Designing a nanobody against V-type proton ATPase subunit E

The target is subunit E of the V-type proton ATPase from Noctiluca scintillans, part of an ATP-driven proton pump.

Target sequence: MDPNEAANQIEQMRNFILNEAKDKAEETDLKSKEEFQIEKFKIVDREKQKIRADFVRKIKQLETKQAIDRSTAINASRLKRIMRQSEAADEIFTLTKETLRPKSCDKQFVERILAQGLLALLEEQVVVRCKEADLQLVESCLAPACKLYADTILDQTGASKTCTLSIDKNRFLSKDTLGGVVLSCHNDRIVIDNTVDLRLKLILEQDKPAIKKLLFP

Starting nanobody: QVQLVESGGRLVQTGGSLRLSCAASGDTFSDYTIGWFRQAPGKEREFVAAIVRGAIFRYYADSVAGRFTISRDNAKNTVALQMNSLKPEDTAIYYCAAGRGPSLRSGDTYWGQGTQVTVSS

Computed backbone of the complex, before any changes:
Amino acid sequence: MDPNEAANQIEQMRNFILNEAKDKAEETDLKSKEEFQIEKFKIVDREKQKIRADFVRKIKQLETKQAIDRSTAINASRLKRIMRQSEAADEIFTLTKETLRPKSCDKQFVERILAQGLLALLEEQVVVRCKEADLQLVESCLAPACKLYADTILDQTGASKTCTLSIDKNRFLSKDTLGGVVLSCHNDRIVIDNTVDLRLKLILEQDKPAIKKLLFP
Amino acid sequence: QVQLVESGGRLVQTGGSLRLSCAASGDTFSDYTIGWFRQAPGKEREFVAAIVRGAIFRYYADSVAGRFTISRDNAKNTVALQMNSLKPEDTAIYYCAAGRGPSLRSGDTYWGQGTQVTVSS
């Protein structure tokens, strides 16, 4: 083998190995970042179940009362007429909405959903979006929520960690929003929807299939 | 087993909007993390957006954050990608992916066939 030809083959092999290792390292890094974010999301899902369980209990109590009233007053033919989609769906959604609306204005509730979002993100800089009507309420909750976040982390881990929390006043949530907040970080790359509207949707999706069929045939 | 079918891809003008849909059939769709990936001609498949089980967390690539919104409807077994302020750089085949693993790049992830999105100047 020609010495110059052997040197060229070794250099080409070296460059191939280096490029393959670089590509492999980049792929592994991207996978690890994605996996970390998914695991972070799983932890937050557990913390939110306590609040969801309270909402579910209250919704079930209301559903039980409505079911008893409905079953005592309705036969098969009247059920079809009374349960026309628009009328039954409007009544149930309106009653459920108004039951949840006062909680969205509770300062303590807003502080807790902000803190839950911060615990889920574990980021140093977080931006909050709320509806325009809630702006002053949410502004008053920023410092208490950051304190609750920092105290919770210290209690659970012994570590000291803080967060800078600000409101995006250029992008309010829809006026039709029941309440709550949306948290984001990394320029909207990670978004947590802590709105009352999503919580209601999730509760309705967990309801018995028969109720969903009546509302959305 | 999960089968995924994308729809809604078409030609749109720069600055326009488009909504993609991913319909799933098979087992419990609600237990899956669902995501969108895209592949432009001559490029590797890249991550676009993901929505985890429970719909609370949404995650976006830098190139689409603030312009695209992912949502899911577990009752209809669908996931949507609302694409606003479209750019020519968004031209690609868009794929829906579903997985239970720690990431959507794991070996047990299900993939759709793709839907073409073309953004004209």

The site centres on a short target strand, R189 to D193, with helices nearby. Binder I56 and R58 in CDR2, and framework Y60, pair with this strand through backbone hydrogen bonds. Numbering is sequential along each chain. All structures here are computed models, and every binding outcome is a prediction rather than a measurement.

Round 1. Which is predicted to bind more tightly, the G54->L + R58->K + Y59->V variant or the starting design?

Result: The starting design. Its R58 forms a salt bridge with target D193, Y59 rests against target I190, and G54 grazes target L202. The variant cannot be placed reliably, so the contacts cannot tell us which CDR2 mutation hurts.

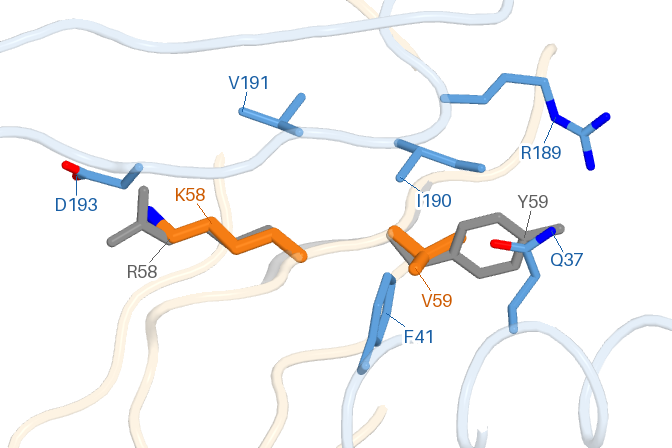
Y59->V and R58->K are overlaid on the earlier pose near target I190 and D193, with old side chains gray, new ones orange and target residues blue. Here and below, any dashes link polar atoms that lie close in one sampled model; only those that persist from model to model count as bonds in the text.

Round 2. Is G54->P + Y59->R a predicted upgrade over the running best?

Result: No, it's a downgrade, again without a dependable pose. Proline may restrict the CDR2 backbone, or losing the ring against target I190 may matter, but we cannot separate the two.

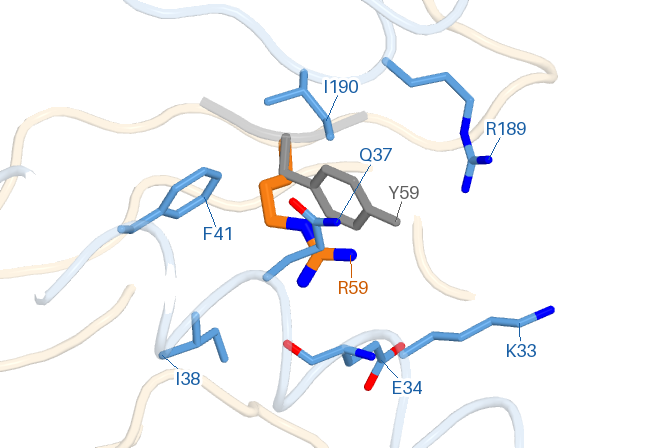
Y59->R is overlaid on the earlier pose near target R189 and I190.

Round 3. How is T33->N + F57->L expected to change binding?

Result: It boosts binding, and both mutations carry forward. The binder repositions, and the smaller leucine in CDR2 keeps phenylalanine's contact with target I192 but drops target A120. Position 33 in CDR1 makes no lasting contact either way, leaving the gain unexplained.

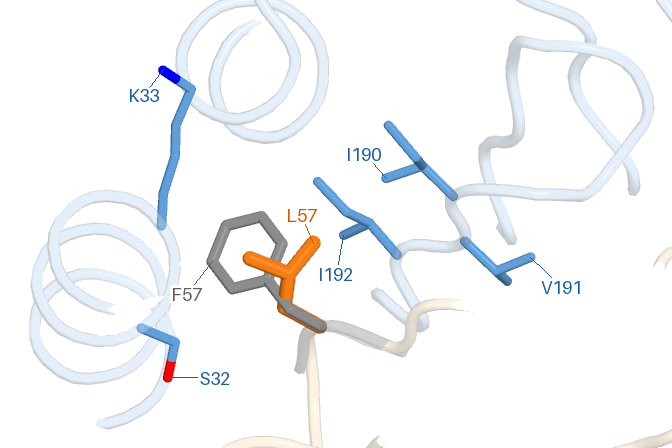
F57->L appears near target I192, with the old binder overlaid on the new pose.

Round 4. Compare Y59->V + L104->R + D108->E with the running best: which is modelled as binding more tightly?

Result: The running best, by far. The variant finds no convincing placement. Of the replaced residues, only Y59 steadily touches the target, at I190. Valine may be too short there, though the CDR3 mutations could also contribute.

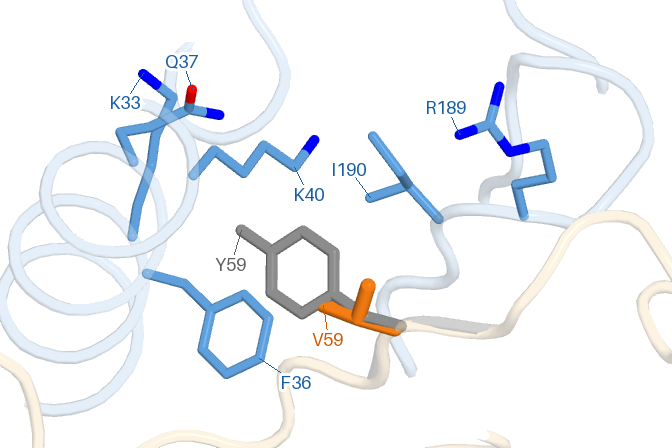
Y59->V is overlaid on the earlier pose near target F36 and I190.

Round 5. Is G54->I + P102->H + L104->K an upgrade in predicted binding?

Result: No, it's a large downgrade, with an uncertain pose. Bulky isoleucine may fit poorly where glycine skims target L202, but it arrives with mutations at CDR3 positions that previously lack firm contacts.

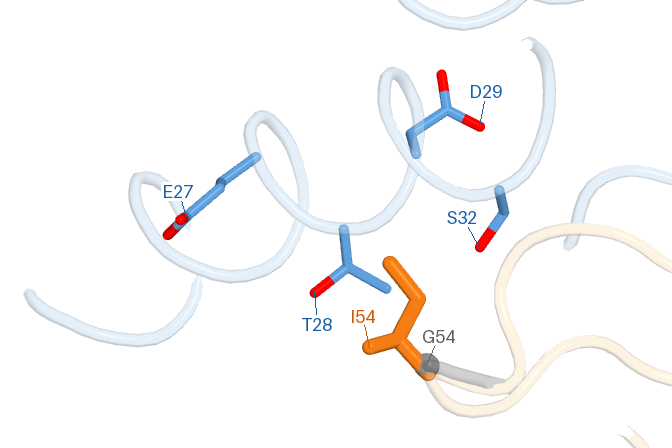
G54->I is overlaid on the earlier pose near target T28 and S32.

Round 6. What does G26->S + Y59->R + S103->T do to predicted binding?

Result: It leaves binding about as is, and the running best stays. In an altered pose, R59 gives up tyrosine's packing against target I190 and just brushes target R189. Binder S26 loses glycine's faint contacts, and position 103 stays unengaged. A new hydrogen bond from binder N74 to target E205 may compensate.

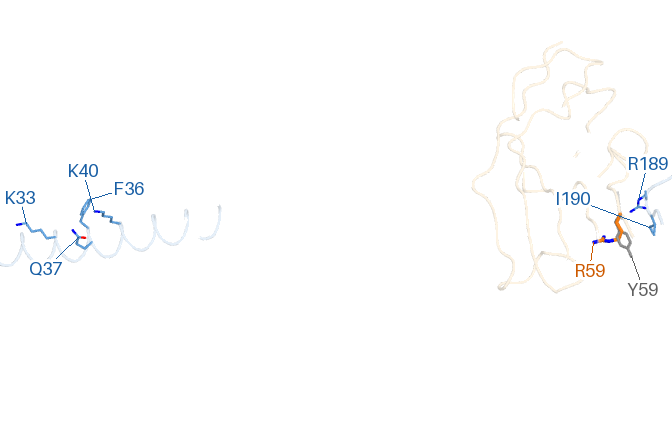
Y59->R is shown with target R189 and I190.

Round 7. Which has the tighter computed binding, V52->Q + G54->T or the running best?

Result: The variant, which becomes the running best. T54 lightly touches target L198 as well as L202, while position 52 still holds no stable contact. As the binder resettles, its D73 moves away from target E205, plausibly easing repulsion between the negative charges.

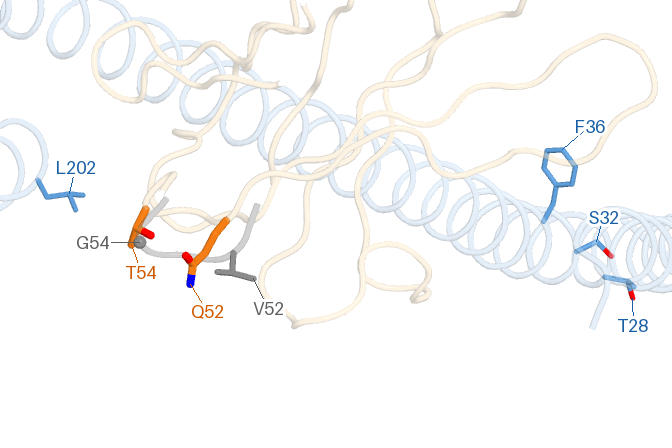
G54->T and V52->Q are shown with target S32, F36 and L202.

Round 8. Is L57->Q + Y59->F a predicted upgrade?

Result: No, it's a sideways move, and neither is kept. Despite a change in pose, Q57 still lies against target I192 and F59 against target I190. Tyrosine's hydroxyl seems dispensable in this arrangement.

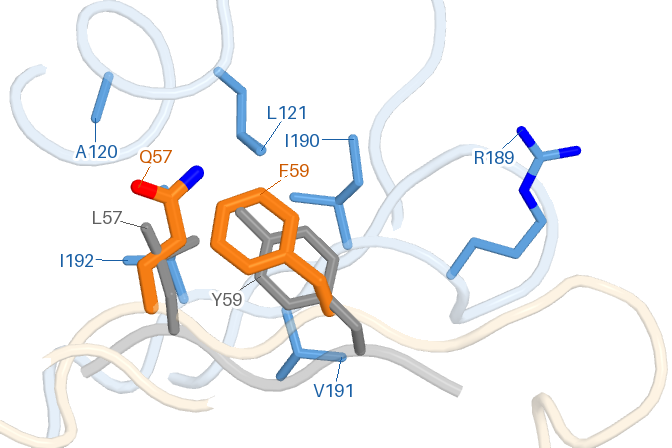
L57->Q and Y59->F are shown with target I190 and I192.

Round 9. How does P102->F + S103->D + R105->L change modelled binding?

Result: It boosts binding, and all three carry forward. In a new pose, these previously unengaged CDR3 positions reach the target. F102 meets target L79, K80 and M83; D103 touches target A76 and forms a salt bridge with target K65; L105 leans on target K65 and I68.

Binder framework F37 also gains target I68, while binder E44 gains target A67 and a salt bridge to target R70. This broader mix of nonpolar contact and paired charges probably explains the gain.

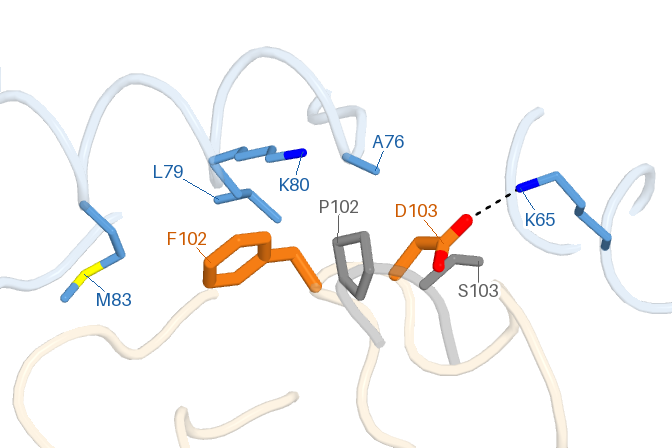
P102->F and S103->D appear near target K65, A76 and M83, with the old binder overlaid on the new pose.

Round 10. Compare I56->E + R58->V + L105->I with the running best: which is expected to bind more tightly?

Result: The running best, by a wide margin. The backbone hydrogen bonds survive and I105 keeps leucine's partners, but V58 loses the salt bridge to target D193, and E56 puts a charge against nonpolar target L198 and L202. Either could be costly. Binder D103 also loses its bridge to target K65.

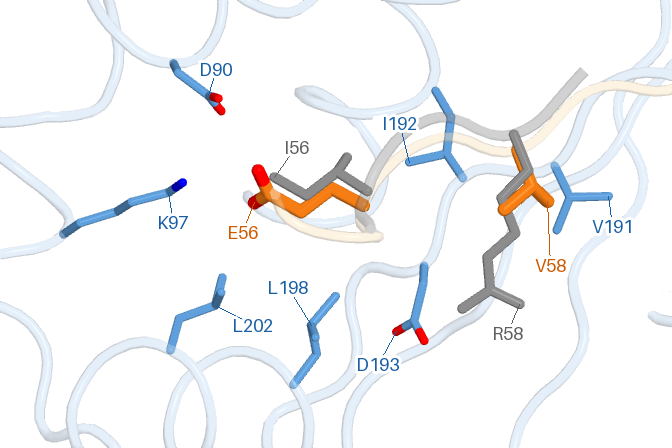
I56->E and R58->V are shown with target D193, L198 and L202.

Round 11. Is L57->V + Y59->K + F102->D an upgrade in computed binding?

Result: No, it's roughly a tie, and the running best stands. The binder moves: V57 loses leucine's hold on target L79, I82 and M83, position 59 trades target I74 and L79 for I190, and D102 disengages. The contacts do not explain why these losses cost so little.

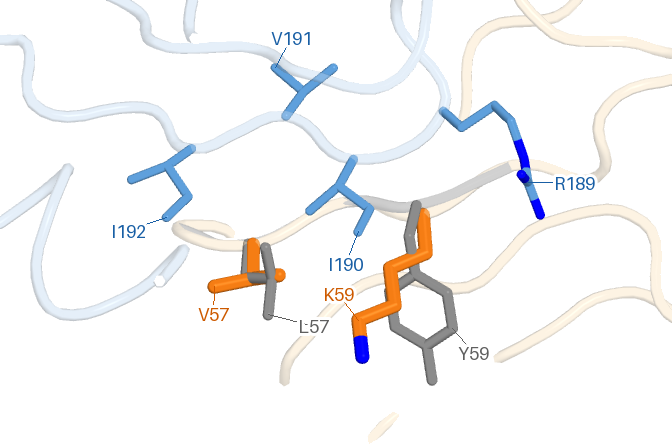
Y59->K and L57->V appear near target I190 and I192, with the old binder overlaid on the new pose.

Round 12. What is the predicted effect of F102->P + L105->R?

Result: It erodes binding. The restored starting residues lose the CDR3 contacts with target K65, I68, L79, K80 and M83, and the changed pose returns binder D73 near target E205. Lost packing and renewed repulsion may both contribute.

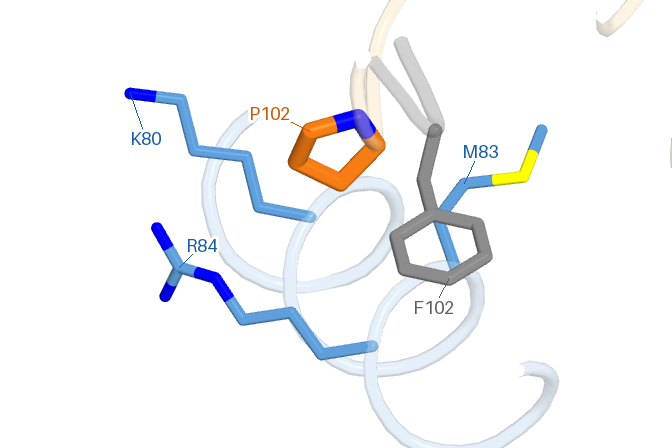
F102->P appears near target K80 and M83, with the old binder overlaid on the new pose.

Round 13. Which is predicted to hold the target more tightly, A55->G + D108->Y or the running best?

Result: The variant, and both mutations are kept. Glycine loosens alanine's contact with target L198, and position 108 stays unengaged. Elsewhere, binder Q52 and Y59 gain hydrogen bonds to target S86 and N75 respectively, and binder R53 gains a salt bridge to target E87, while binder F37 and E44 lose contacts. Glycine may let CDR2 settle differently, though it is not tested alone.

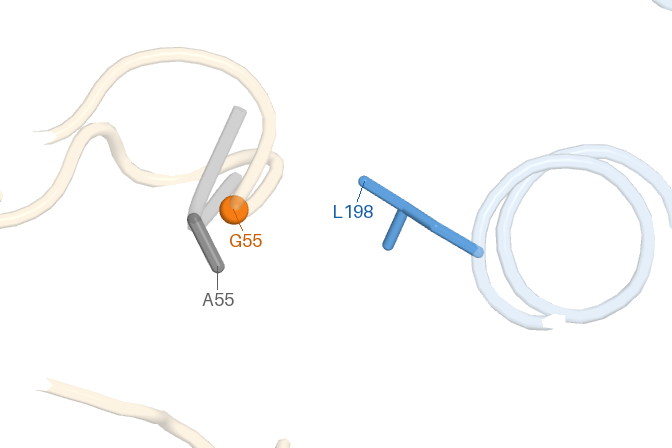
A55->G is shown with target L198.

Round 14. Is Q52->M + R53->H an expected upgrade?

Result: No, it's a sideways move, and neither carries forward. M52 loses glutamine's hydrogen bonds to target S86 and E87 but lies against target M83 and E87. H53 replaces the salt bridge to target E87 with a hydrogen bond. Added packing by binder I56 and F102 may balance the losses.

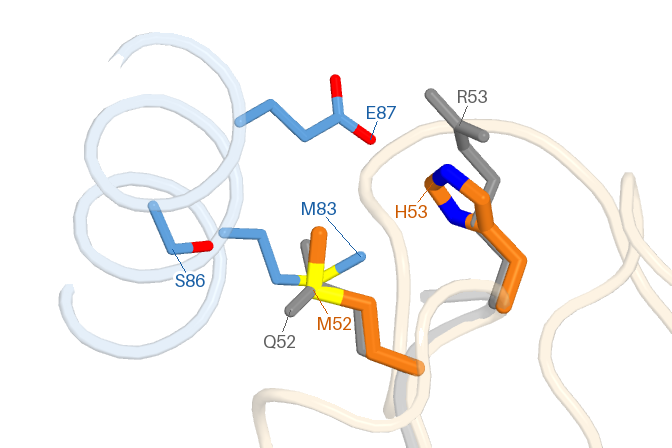
Q52->M and R53->H are shown with target M83, S86 and E87.

Round 15. How does G55->V + F102->W change predicted binding?

Result: It erodes binding sharply. W102 retains contact with target K80 and V55 sits more firmly against target L198, yet binder Q52 and R53 lose their hydrogen bond to target S86 and salt bridge to target E87. A side chain at 55 may disturb these neighbours, although tryptophan could share the blame.

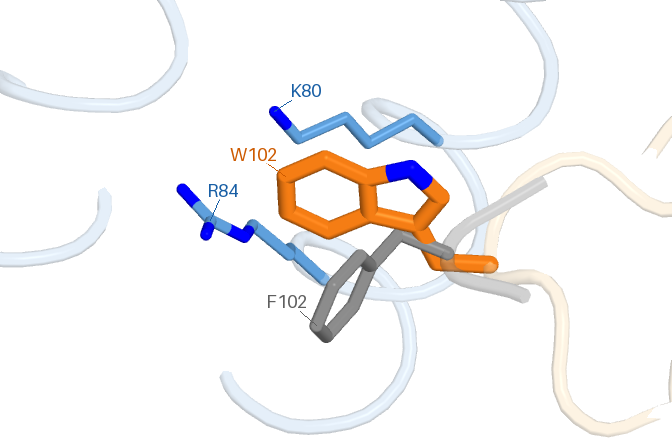
F102->W is shown with target K80 and R84.

Round 16. Compare G55->N + Y59->F with the running best: which binds more tightly in the models?

Result: The running best, by far. F59 preserves the ring's packing but, lacking the hydroxyl, loses hydrogen bonds to target N75 and R189. N55 presses against target L198, and the same bonds from binder Q52 and R53 vanish again, supporting the suspicion about position 55.

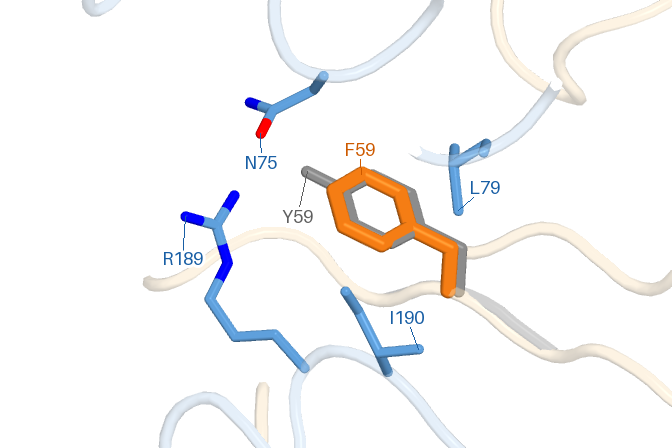
Y59->F is shown with target N75, L79, R189 and I190.

The overall best comes from round 13 and is predicted to bind far better than the start, with a confidently modelled interface. It carries T33->N + V52->Q + G54->T + A55->G + F57->L + P102->F + S103->D + R105->L + D108->Y.

Final sequence: QVQLVESGGRLVQTGGSLRLSCAASGDTFSDYNIGWFRQAPGKEREFVAAIQRTGILRYYADSVAGRFTISRDNAKNTVALQMNSLKPEDTAIYYCAAGRGFDLLSGYTYWGQGTQVTVSS

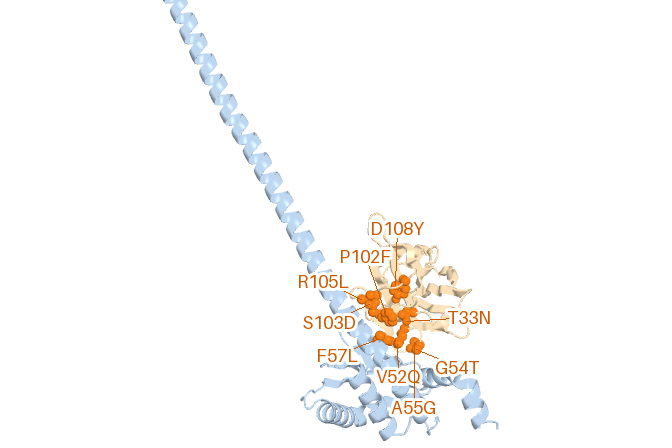
The final complex shows the target in pale blue and the binder in pale orange, with side chains that differ from the start as orange spheres.

So what does this target want? The predictions favor backbone pairing from binder positions 56, 58 and 60 to the target strand, with nonpolar I56 against target L198 and L202, and positive R58 opposite target D193. They also favor covering the target helix around L79, K80 and M83 with hydrophobic side chains, here binder L57, F102, L104 and L105, although 57 and 102 tolerate polar replacements in other poses.

Around this core, the models favor binder Y59 bonding to target N75 and R189, and glycine at 55, which appears to help binder Q52 and R53 reach target S86 and E87. Methionine and histidine together serve about equally at 52 and 53.

The predictions argue against leucine, isoleucine or proline at binder 54, larger residues at 55, an acid at 56 combined with a neutral 58, valine at 59, and restoring P102 with R105. Because every mutation comes with others, each of these preferences remains an inference.